A glutamate stands beside a patch of valines and an alanine on a helical stretch of this target, putting a negative charge next to largely nonpolar surface. From there the binding site runs across a strand bearing a histidine, a proline and an arginine. The target is thiopurine S-methyltransferase from a Xanthomonadales bacterium, and the binder was a 66-residue minibinder. Every structure and outcome here was computed, and none was checked by experiment.

Target sequence: MEPDFWRQRWREGRIGFHRAEVLPSLVRYWPTLALPAGSTVFVPLCGKSRDMAWLAAQGHRVVGVELVGSALQAFFEAEGLSPESDTLATAGGSLVRHRAGPYTLFEGDLFDLDAAMLGDVAAIYDRAALIALPPDLRRRYVAHLDRIAPKASQLLVCLEYGEGEHEGPPFSVDAVEVVTLYGEARVHPLARQVLPKDDGPGGVSVLTEAVYRIAAPNIAD

Starting binder sequence: MEGMTPREKYLEEAKLDLKRFKGFYRAFVRYVKEGKLTDEEFDEYPYLLKKLHQHMMRNLEQARKN

Co-folded model of the target and the binder:
Amino acid sequence: MEPDFWRQRWREGRIGFHRAEVLPSLVRYWPTLALPAGSTVFVPLCGKSRDMAWLAAQGHRVVGVELVGSALQAFFEAEGLSPESDTLATAGGSLVRHRAGPYTLFEGDLFDLDAAMLGDVAAIYDRAALIALPPDLRRRYVAHLDRIAPKASQLLVCLEYGEGEHEGPPFSVDAVEVVTLYGEARVHPLARQVLPKDDGPGGVSVLTEAVYRIAAPNIAD
Amino acid sequence: MEGMTPREKYLEEAKLDLKRFKGFYRAFVRYVKEGKLTDEEFDEYPYLLKKLHQHMMRNLEQARKN
């Protein structure tokens, strides 16, 4: 099976989703994670998101992963940073690690990233990753996050829209699916609000943002 | 898993929906008693409970039809 099909659809969906400005719900609800300053946070499929700069401004070290290297270059240019880069061998191939200031941004496939590369992460900010995945990859994604960031809580931002209005990405991921993916013990619904249609894919009649806090996975021992 | 009839699959999904509903119901009752929900959270837990119940009922209806 050729993974480039999913990567291409992923890129196409994310281009329309990435915004130039910090998400208001990030600013409002991030404090509910009650993280100490200096905590490391992980942003999967970070793109060139201004949200990372906001997280860094809160005193976090920011680790991200993004398949599209030109998006990371654009991010560093906007920050006025010149990263140092090296290549890391992985089981699935390689990743390029870009480091500058508070940022460690990996270029490559999220599924190639392991816990050692990620380090000790206190939280995940997921605005762009879960909703970018087709249904049959979401369970694998959640299991992967639990494996590589086993102590992390999350701020999860999902979009909801009417069935059949758009094929995705970004996909409509409703509250029942969030509970199905993460389990009832971990999911804390925080807020839902209607967004301007410009924030989402064309053709949707009502675009709703839903915000969740996700508790860290339970340790079996 | 393999070999389950459509009816059996829908019933298993409904059992999971019920388990999740019970978990959220217990959590909601506890948080109300503790007085620790924001106004927004106070609206969001009943919404989620409603969605889980509706999902369970759809699964039960599908099981009945199969």
């Amino acid at each position: 099976m050729e993974p480039d099909f999913w990567r291409q659809r992923w890129r196409e969906g994310r281009i329309g989703f990435h915004r130039a400005e910090v998400l208001p719900s990030l600013v409002r609800y991030w404090p509910t994670l009650a993280l100490p300053a200096g905590s490391t946070v992980f942003v999967p499929l970070c793109g060139k998101s201004r949200d990372m700069a906001w997280l860094a401004a809160q005193g976090h070290r920011v680790v991200g992963v993004e398949l599209v290297g030109s998006a990371l270059q654009a991010f560093f240019e906007a920050e006025g940073l010149s990263p140092e880069s090296d290549t890391l061998a992985t089981a699935g191939g390689s990743l390029v690690r870009h480091r500058a200031g508070p940022y460690t941004l990996f270029e490559g496939d999220l599924f190639d990233l392991d816990a050692a590369m990620l380090g000790d992460v206190a939280a995940i900010y997921d605005r762009a990753a879960l909703i970018a995945l087709p249904p049959d990859l979401r369970r694998r994604y959640v299991a992967h996050l639990d494996r590589i960031a086993p102590k992390a809580s999350q701020l999860l931002v999902c979009l909801e829209y009417g069935e059949g209005e758009h094929e995705g990405p970004p996909f409509s991921v409703d509250a029942v699916e969030v509970v199905t993916l993460y389990g009832e013990a971990r999911v804390h619904p925080l807020a839902r609000q209607v967004l301007p249609k410009d924030d989402g894919p064309g053709g949707v009649s009502v675009l709703t943002e839903a915000v969740y806090r996700i508790a860290a996975p339970n340790i079996a021992d | 898993m393999e070999g389950m009839t459509p009816r059996e699959k829908y019933l298993e999904e409904a059992k999971l929906d019920l388990k999740r509903f019970k978990g959220f119901y217990r959590a909601f009752v506890r948080y109300v008693k503790e007085g620790k929900l924001t106004d927004e959270e106070f609206d969001e837990y009943p919404y989620l409970l409603k969605k889980l119940h509706q999902h369970m009922m759809r699964n039960l209806e599908q099981a009945r039809k199969n």

The glutamate is the target's E184. In the starting model, the binder's first helix met it with K19, R20 and F24. The second helix reached the target's R28 and Y29, followed the strand from H188 to R192, and rested against A175, V176 and V179. Below, mutated positions always belong to the binder.

Trial 1 changed E to A at position 44, in the second helix. The glutamate had lain against the target's P189, A191 and R192 and made a hydrogen bond to the backbone of R192. The predicted effect was positive, and the variant became the best design so far. Alanine kept the contacts with P189 and A191 but did not reach R192. Elsewhere, the binder's R20 gained a salt bridge to E184 and its E40 settled against A191, while hydrogen bonds from its E40 to Y29 and its Y47 to R192 disappeared. A methyl group probably suited this close, nonpolar spot better than a carboxylate, which is costly to strip of water.

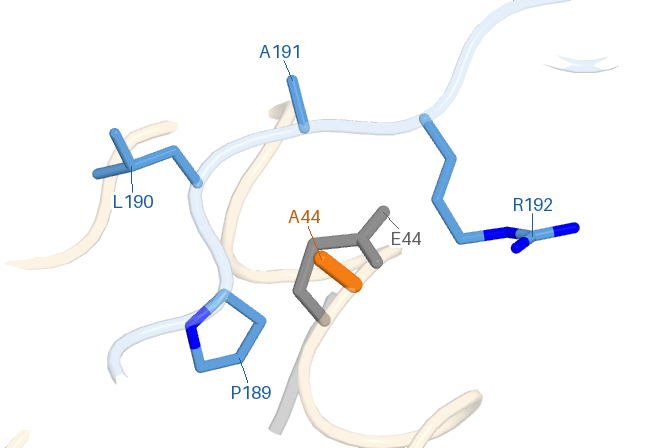
E to A at position 44 beside the target's P189, L190, A191 and R192, with the old side chain in gray, the new one in orange and target residues in blue. These views use one predicted model apiece and draw its polar contacts as dashes; a bond that most other predictions lack is treated as absent in the text.

Trial 2 replaced R with Y at position 20, in the first helix. The arginine had touched the target's V179, with a hydrogen bond to T180 and a salt bridge to E184. The modelled interaction got weaker, so R20 stayed. Tyrosine still lay against V179 and E184 but made neither polar bond. The binder's K19 also lost its salt bridge to E184, and its A44 lost touch with A191. A neutral ring was presumably a poor substitute for a flexible, positive side chain beside an acidic residue.

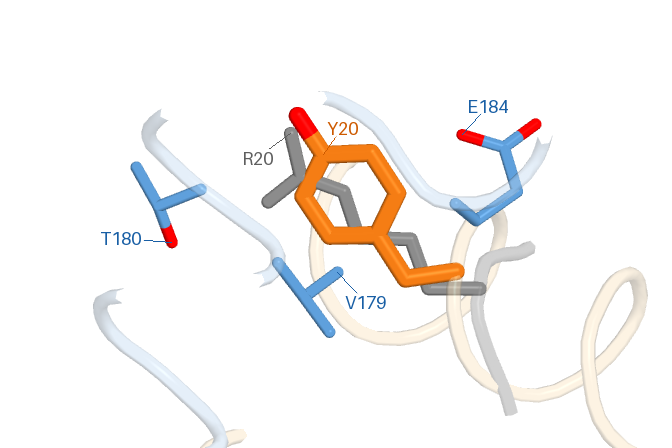
R to Y at position 20, with the target's V179, T180 and E184.

In trial 3 the mutation was E to R at position 40, where the glutamate had paired with the target's R28 and touched A191. This variant was predicted to bind more weakly and was set aside. The arginine kept the A191 contact and found a hydrogen bond to the target's Q193, but it also brought positive charge close to R28. The new bond apparently could not pay for turning an attraction into a repulsion.

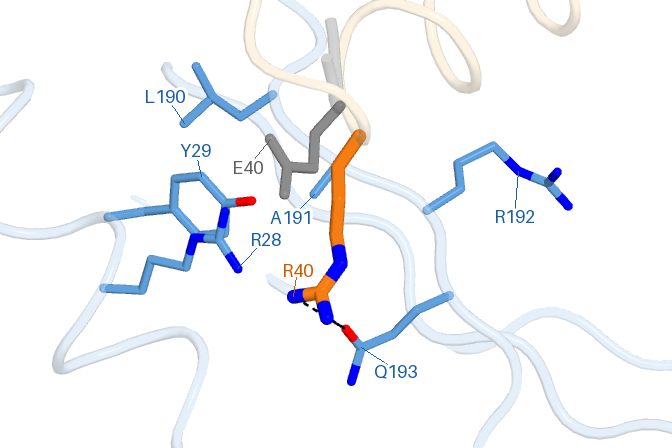
E to R at position 40, with the target's R28, Y29 and L190 through Q193.

Trial 4 tried R to M at position 20, again replacing the arginine that touched V179 and bonded to T180 and E184. The mutation was predicted to destabilize the complex and was not kept. Methionine preserved the packing against V179 and E184 without the polar bonds. The binder's L52 gained contact with V176, and its A44 lost contact with A191. Methionine mimics arginine's long, flexible stem, so the result suggests that the charged, hydrogen-bonding tip mattered too.

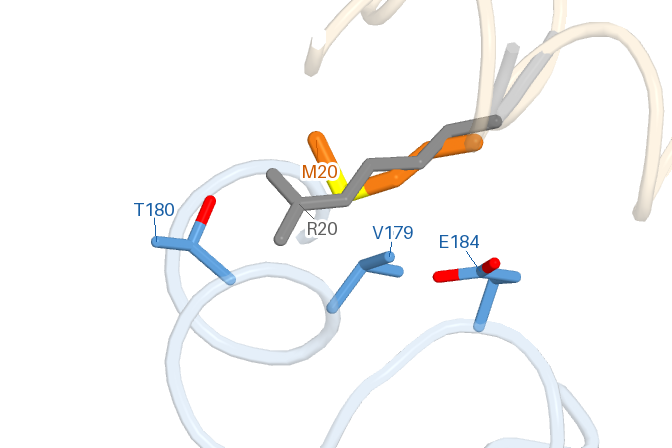
R to M at position 20, shown with V179, T180 and E184 of the target.

Trial 5 combined R to Y at position 20 with F to Y at position 21. R20 had its contacts with the target's V179, T180 and E184, whereas F21 had no lasting contact with the target. The predicted effect was negative, and the best design so far was unchanged. Y20 behaved as in trial 2, with the same losses at the binder's K19 and A44, and Y21 stayed clear of the target. Since tyrosine at position 20 had been unfavorable alone, it was the likelier cause, and the added hydroxyl next door brought no rescue.

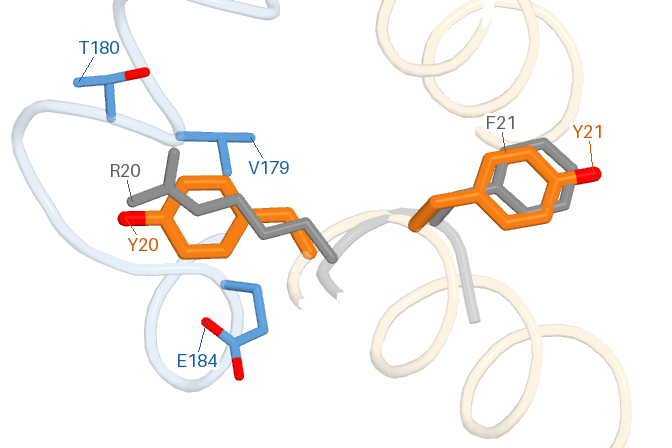
R to Y at position 20 and F to Y at position 21, with the target's V179, T180 and E184.

Trial 6 changed E to W at position 41, whose glutamate had rested against the target's L190. The modelled interaction got much weaker, and E41 was retained. Tryptophan still touched L190 and even added a hydrogen bond to its backbone, so the contacts do not explain the loss. The bulky ring may have been hard to accommodate, or the negative charge may have been useful.

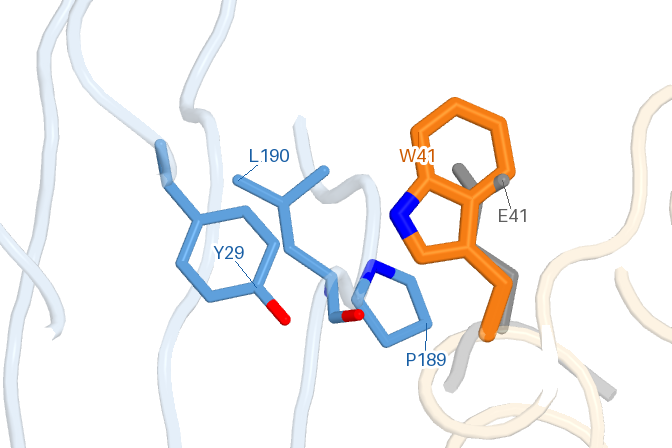
E to W at position 41, with the target's Y29, P189 and L190.

Trial 7 put H in place of F at position 24, in the first helix. The phenylalanine had covered the target's V179, E184 and V187. The mutation was predicted to be damaging and was dropped. Histidine stayed against V179 and E184 and made a hydrogen bond to the E184 backbone, but it lost V187, and the binder's R20 lost its salt bridge. A polar ring was plausibly a worse neighbor for the valines than a hydrophobic side chain.

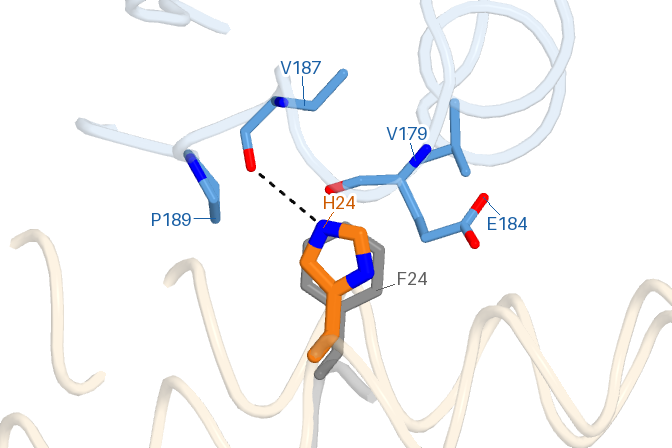
F to H at position 24, with the target's V179, E184, V187 and P189.

Trial 8 made two mutations in the second helix, K to E at position 50 and M to R at position 56. Neither original residue had touched the target consistently. The predicted effect was strongly negative, and neither mutation was kept. The variant could not be placed reliably on the target, so there were no new contacts to read. The altered charges might have disturbed the binder's own helices, but the effects of the two mutations could not be separated.

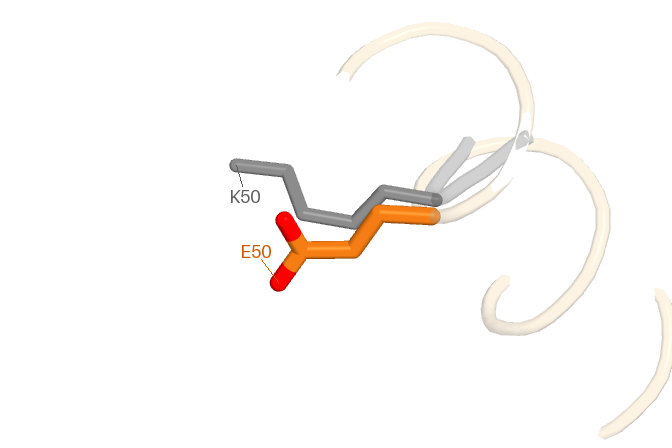
K to E at position 50, overlaid on the earlier design's pose, with no target residue near enough to draw.

Trial 9 paired F to G at position 24 with Y to P at position 45. F24 had lain against the target's V179, E184 and V187, and Y45 against P189. The pair was predicted to destabilize the complex severely and was discarded. The model settled on no dependable binding arrangement. Glycine removes the side chain and favors a flexible backbone, while proline interrupts a helix's hydrogen bonding, so either could have harmed both the interface and the fold.

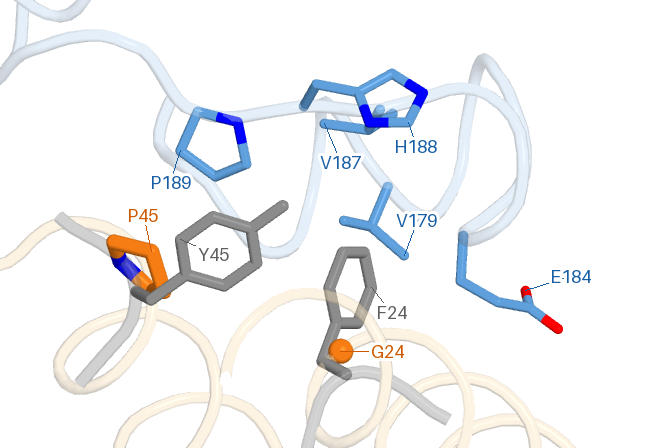
F to G at position 24 and Y to P at position 45, with the target's V179, E184, V187, H188 and P189.

Trial 10 changed F to I at position 24 and M to F at position 56. F24 had the same contacts with V179, E184 and V187, while M56 made no steady ones. The variant was predicted to bind more tightly and became the best design so far. Isoleucine touched only E184, and F56 remained off the interface. The binder's R20 gave up its salt bridge but packed against T180, its Y47 regained the hydrogen bond to R192, and its L52 met V176. A smaller hydrophobic residue at position 24 may have let the helices seat differently, or F56 may have improved the binder's internal packing. Neither mutation was tested alone, so the credit belongs to the pair.

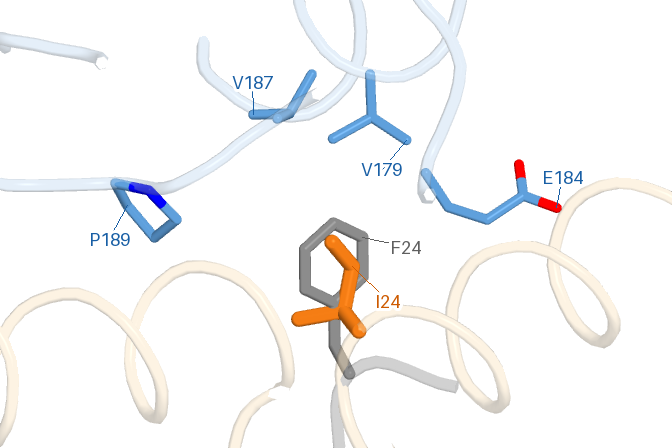
F to I at position 24, with the target's V179, E184, V187 and P189.

Trial 11 introduced E to Y at position 12 and P to E at position 46, one in each helix. Neither old residue had been in regular contact with the target. Together the mutations were predicted to be advantageous, and both were carried forward. The new residues did not engage the target either, and the binder's E40 lost its contact with A191, so the interface offered no explanation. Removing a proline may have steadied the second helix, although a contribution from Y12 is equally possible.

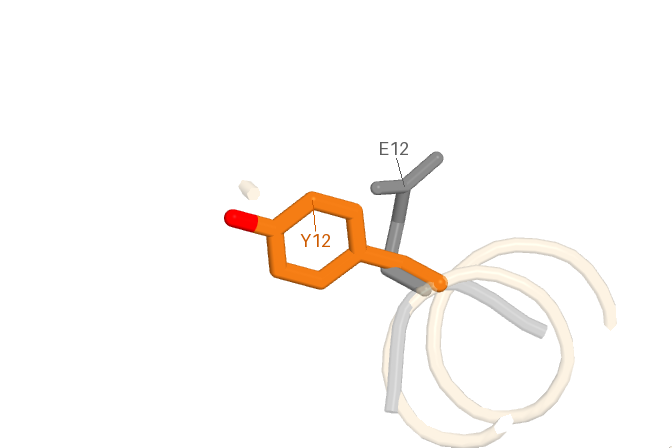
E to Y at position 12, with no target residue within drawing range.

Trial 12 combined K to Y at position 19 with Y to E at position 45. K19 had formed a salt bridge with the target's E184. Y45 by now lay against H188 and P189 and made a hydrogen bond to H188. The variant was predicted to bind far more weakly, so both original residues stayed. Y19 only grazed E184, and E45 retained just the P189 contact. The binder's Y31 gained a hydrogen bond to H188, but those from its E41 to H188 and its Y47 to R192 were lost. Giving up both a charge pair and an aromatic contact probably weakened the grip of each helix, in unknown proportions.

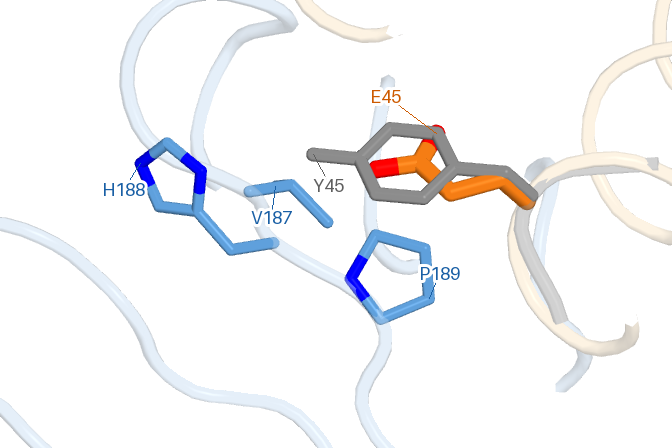
Y to E at position 45, with the target's V187, H188 and P189.

Trial 13 exchanged L for F at position 52, where leucine had rested against the target's V176. The modelled interaction got weaker, and L52 was kept. Phenylalanine reached V179 as well as V176, and the binder's R20 recovered its salt bridge to E184. These gains do not account for the outcome. Perhaps the rigid ring fitted this shallow patch less comfortably than leucine did.

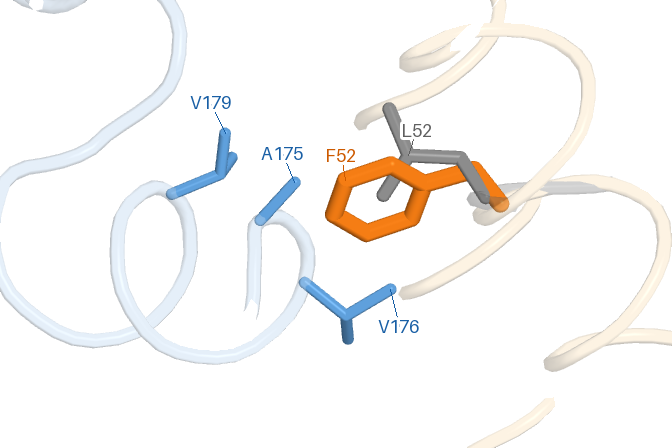
L to F at position 52, with the target's A175, V176 and V179.

Trial 14 changed L to Q at position 48. The leucine had sat among the target's A175, V179 and P189, linking the helical patch to the strand. The mutation was predicted to be highly damaging and was rejected. No trustworthy bound structure emerged. Glutamine is close to leucine in size, so the likely problem was a polar amide among side chains that could offer it no hydrogen bonds.

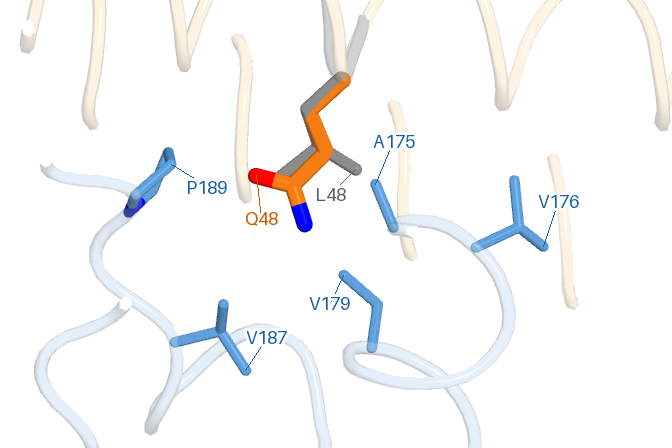
L to Q at position 48, overlaid on the earlier design's pose, with the target's A175, V176, V179, V187 and P189.

Trial 15 made the mutations E to V at position 41 and L to I at position 52. E41 had touched the target's L190 and by this stage made a hydrogen bond to H188, while L52 had leaned on V176. The predicted effect was strongly negative, and neither was adopted. V41 merely brushed P189 and L190, I52 scarcely reached V176, and the binder's Y31 and Y45 stopped packing against H188. Both new residues branch next to the backbone, which may have limited their reach and suited the helix poorly, though neither can be blamed individually.

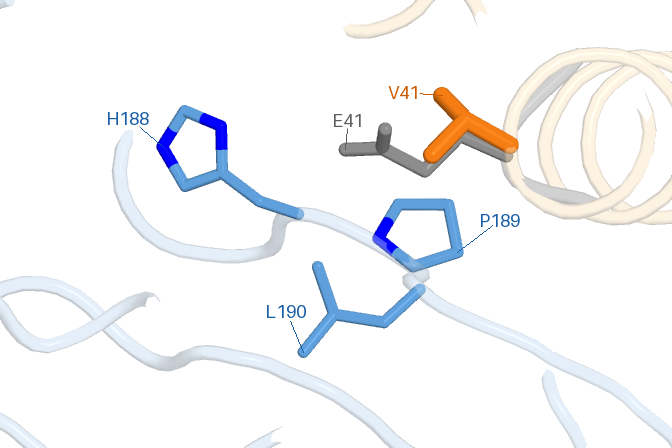
E to V at position 41, with the target's H188, P189 and L190.

The best design overall was therefore the one from trial 11, carrying Y12, I24, A44, E46 and F56. It was predicted to bind far more tightly than the starting design, and its interface was modelled with confidence.

Final binder sequence: MEGMTPREKYLYEAKLDLKRFKGIYRAFVRYVKEGKLTDEEFDAYEYLLKKLHQHFMRNLEQARKN

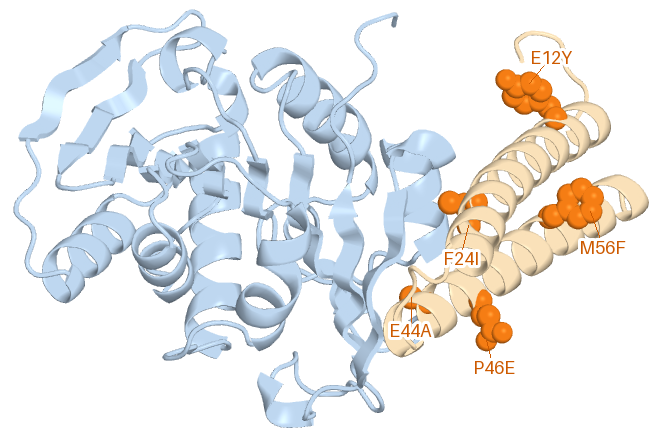
The final complex, with the target in pale blue, the binder in pale orange and the side chains that differ from the start as orange spheres.

For this target, the predictions favored a hydrophobic center: leucine at binder position 48 against A175, V179 and P189, leucine at 52 against V176, and a small alanine at 44 over P189 and A191. Around it they favored arginine at 20 near T180 and E184, glutamate at 40 facing R28, and glutamate at 41 beside H188 and L190. Lysine at 19 for E184, tyrosine at 45 for H188 and P189, and isoleucine at 24 also belonged to the preferred interface, though their support came from paired mutations. The binder's Y31, Y47 and H55 met H188, R192 and V176 respectively but were never varied.

The predictions argued against polar residues at 24 or 48, positive charge facing R28, neutral replacements at 20, bulky rings at 41 or 52, and probably glycine or proline within the contacting helices. They also showed that extra contacts did not guarantee a better design, and that positions away from the target deserved attention.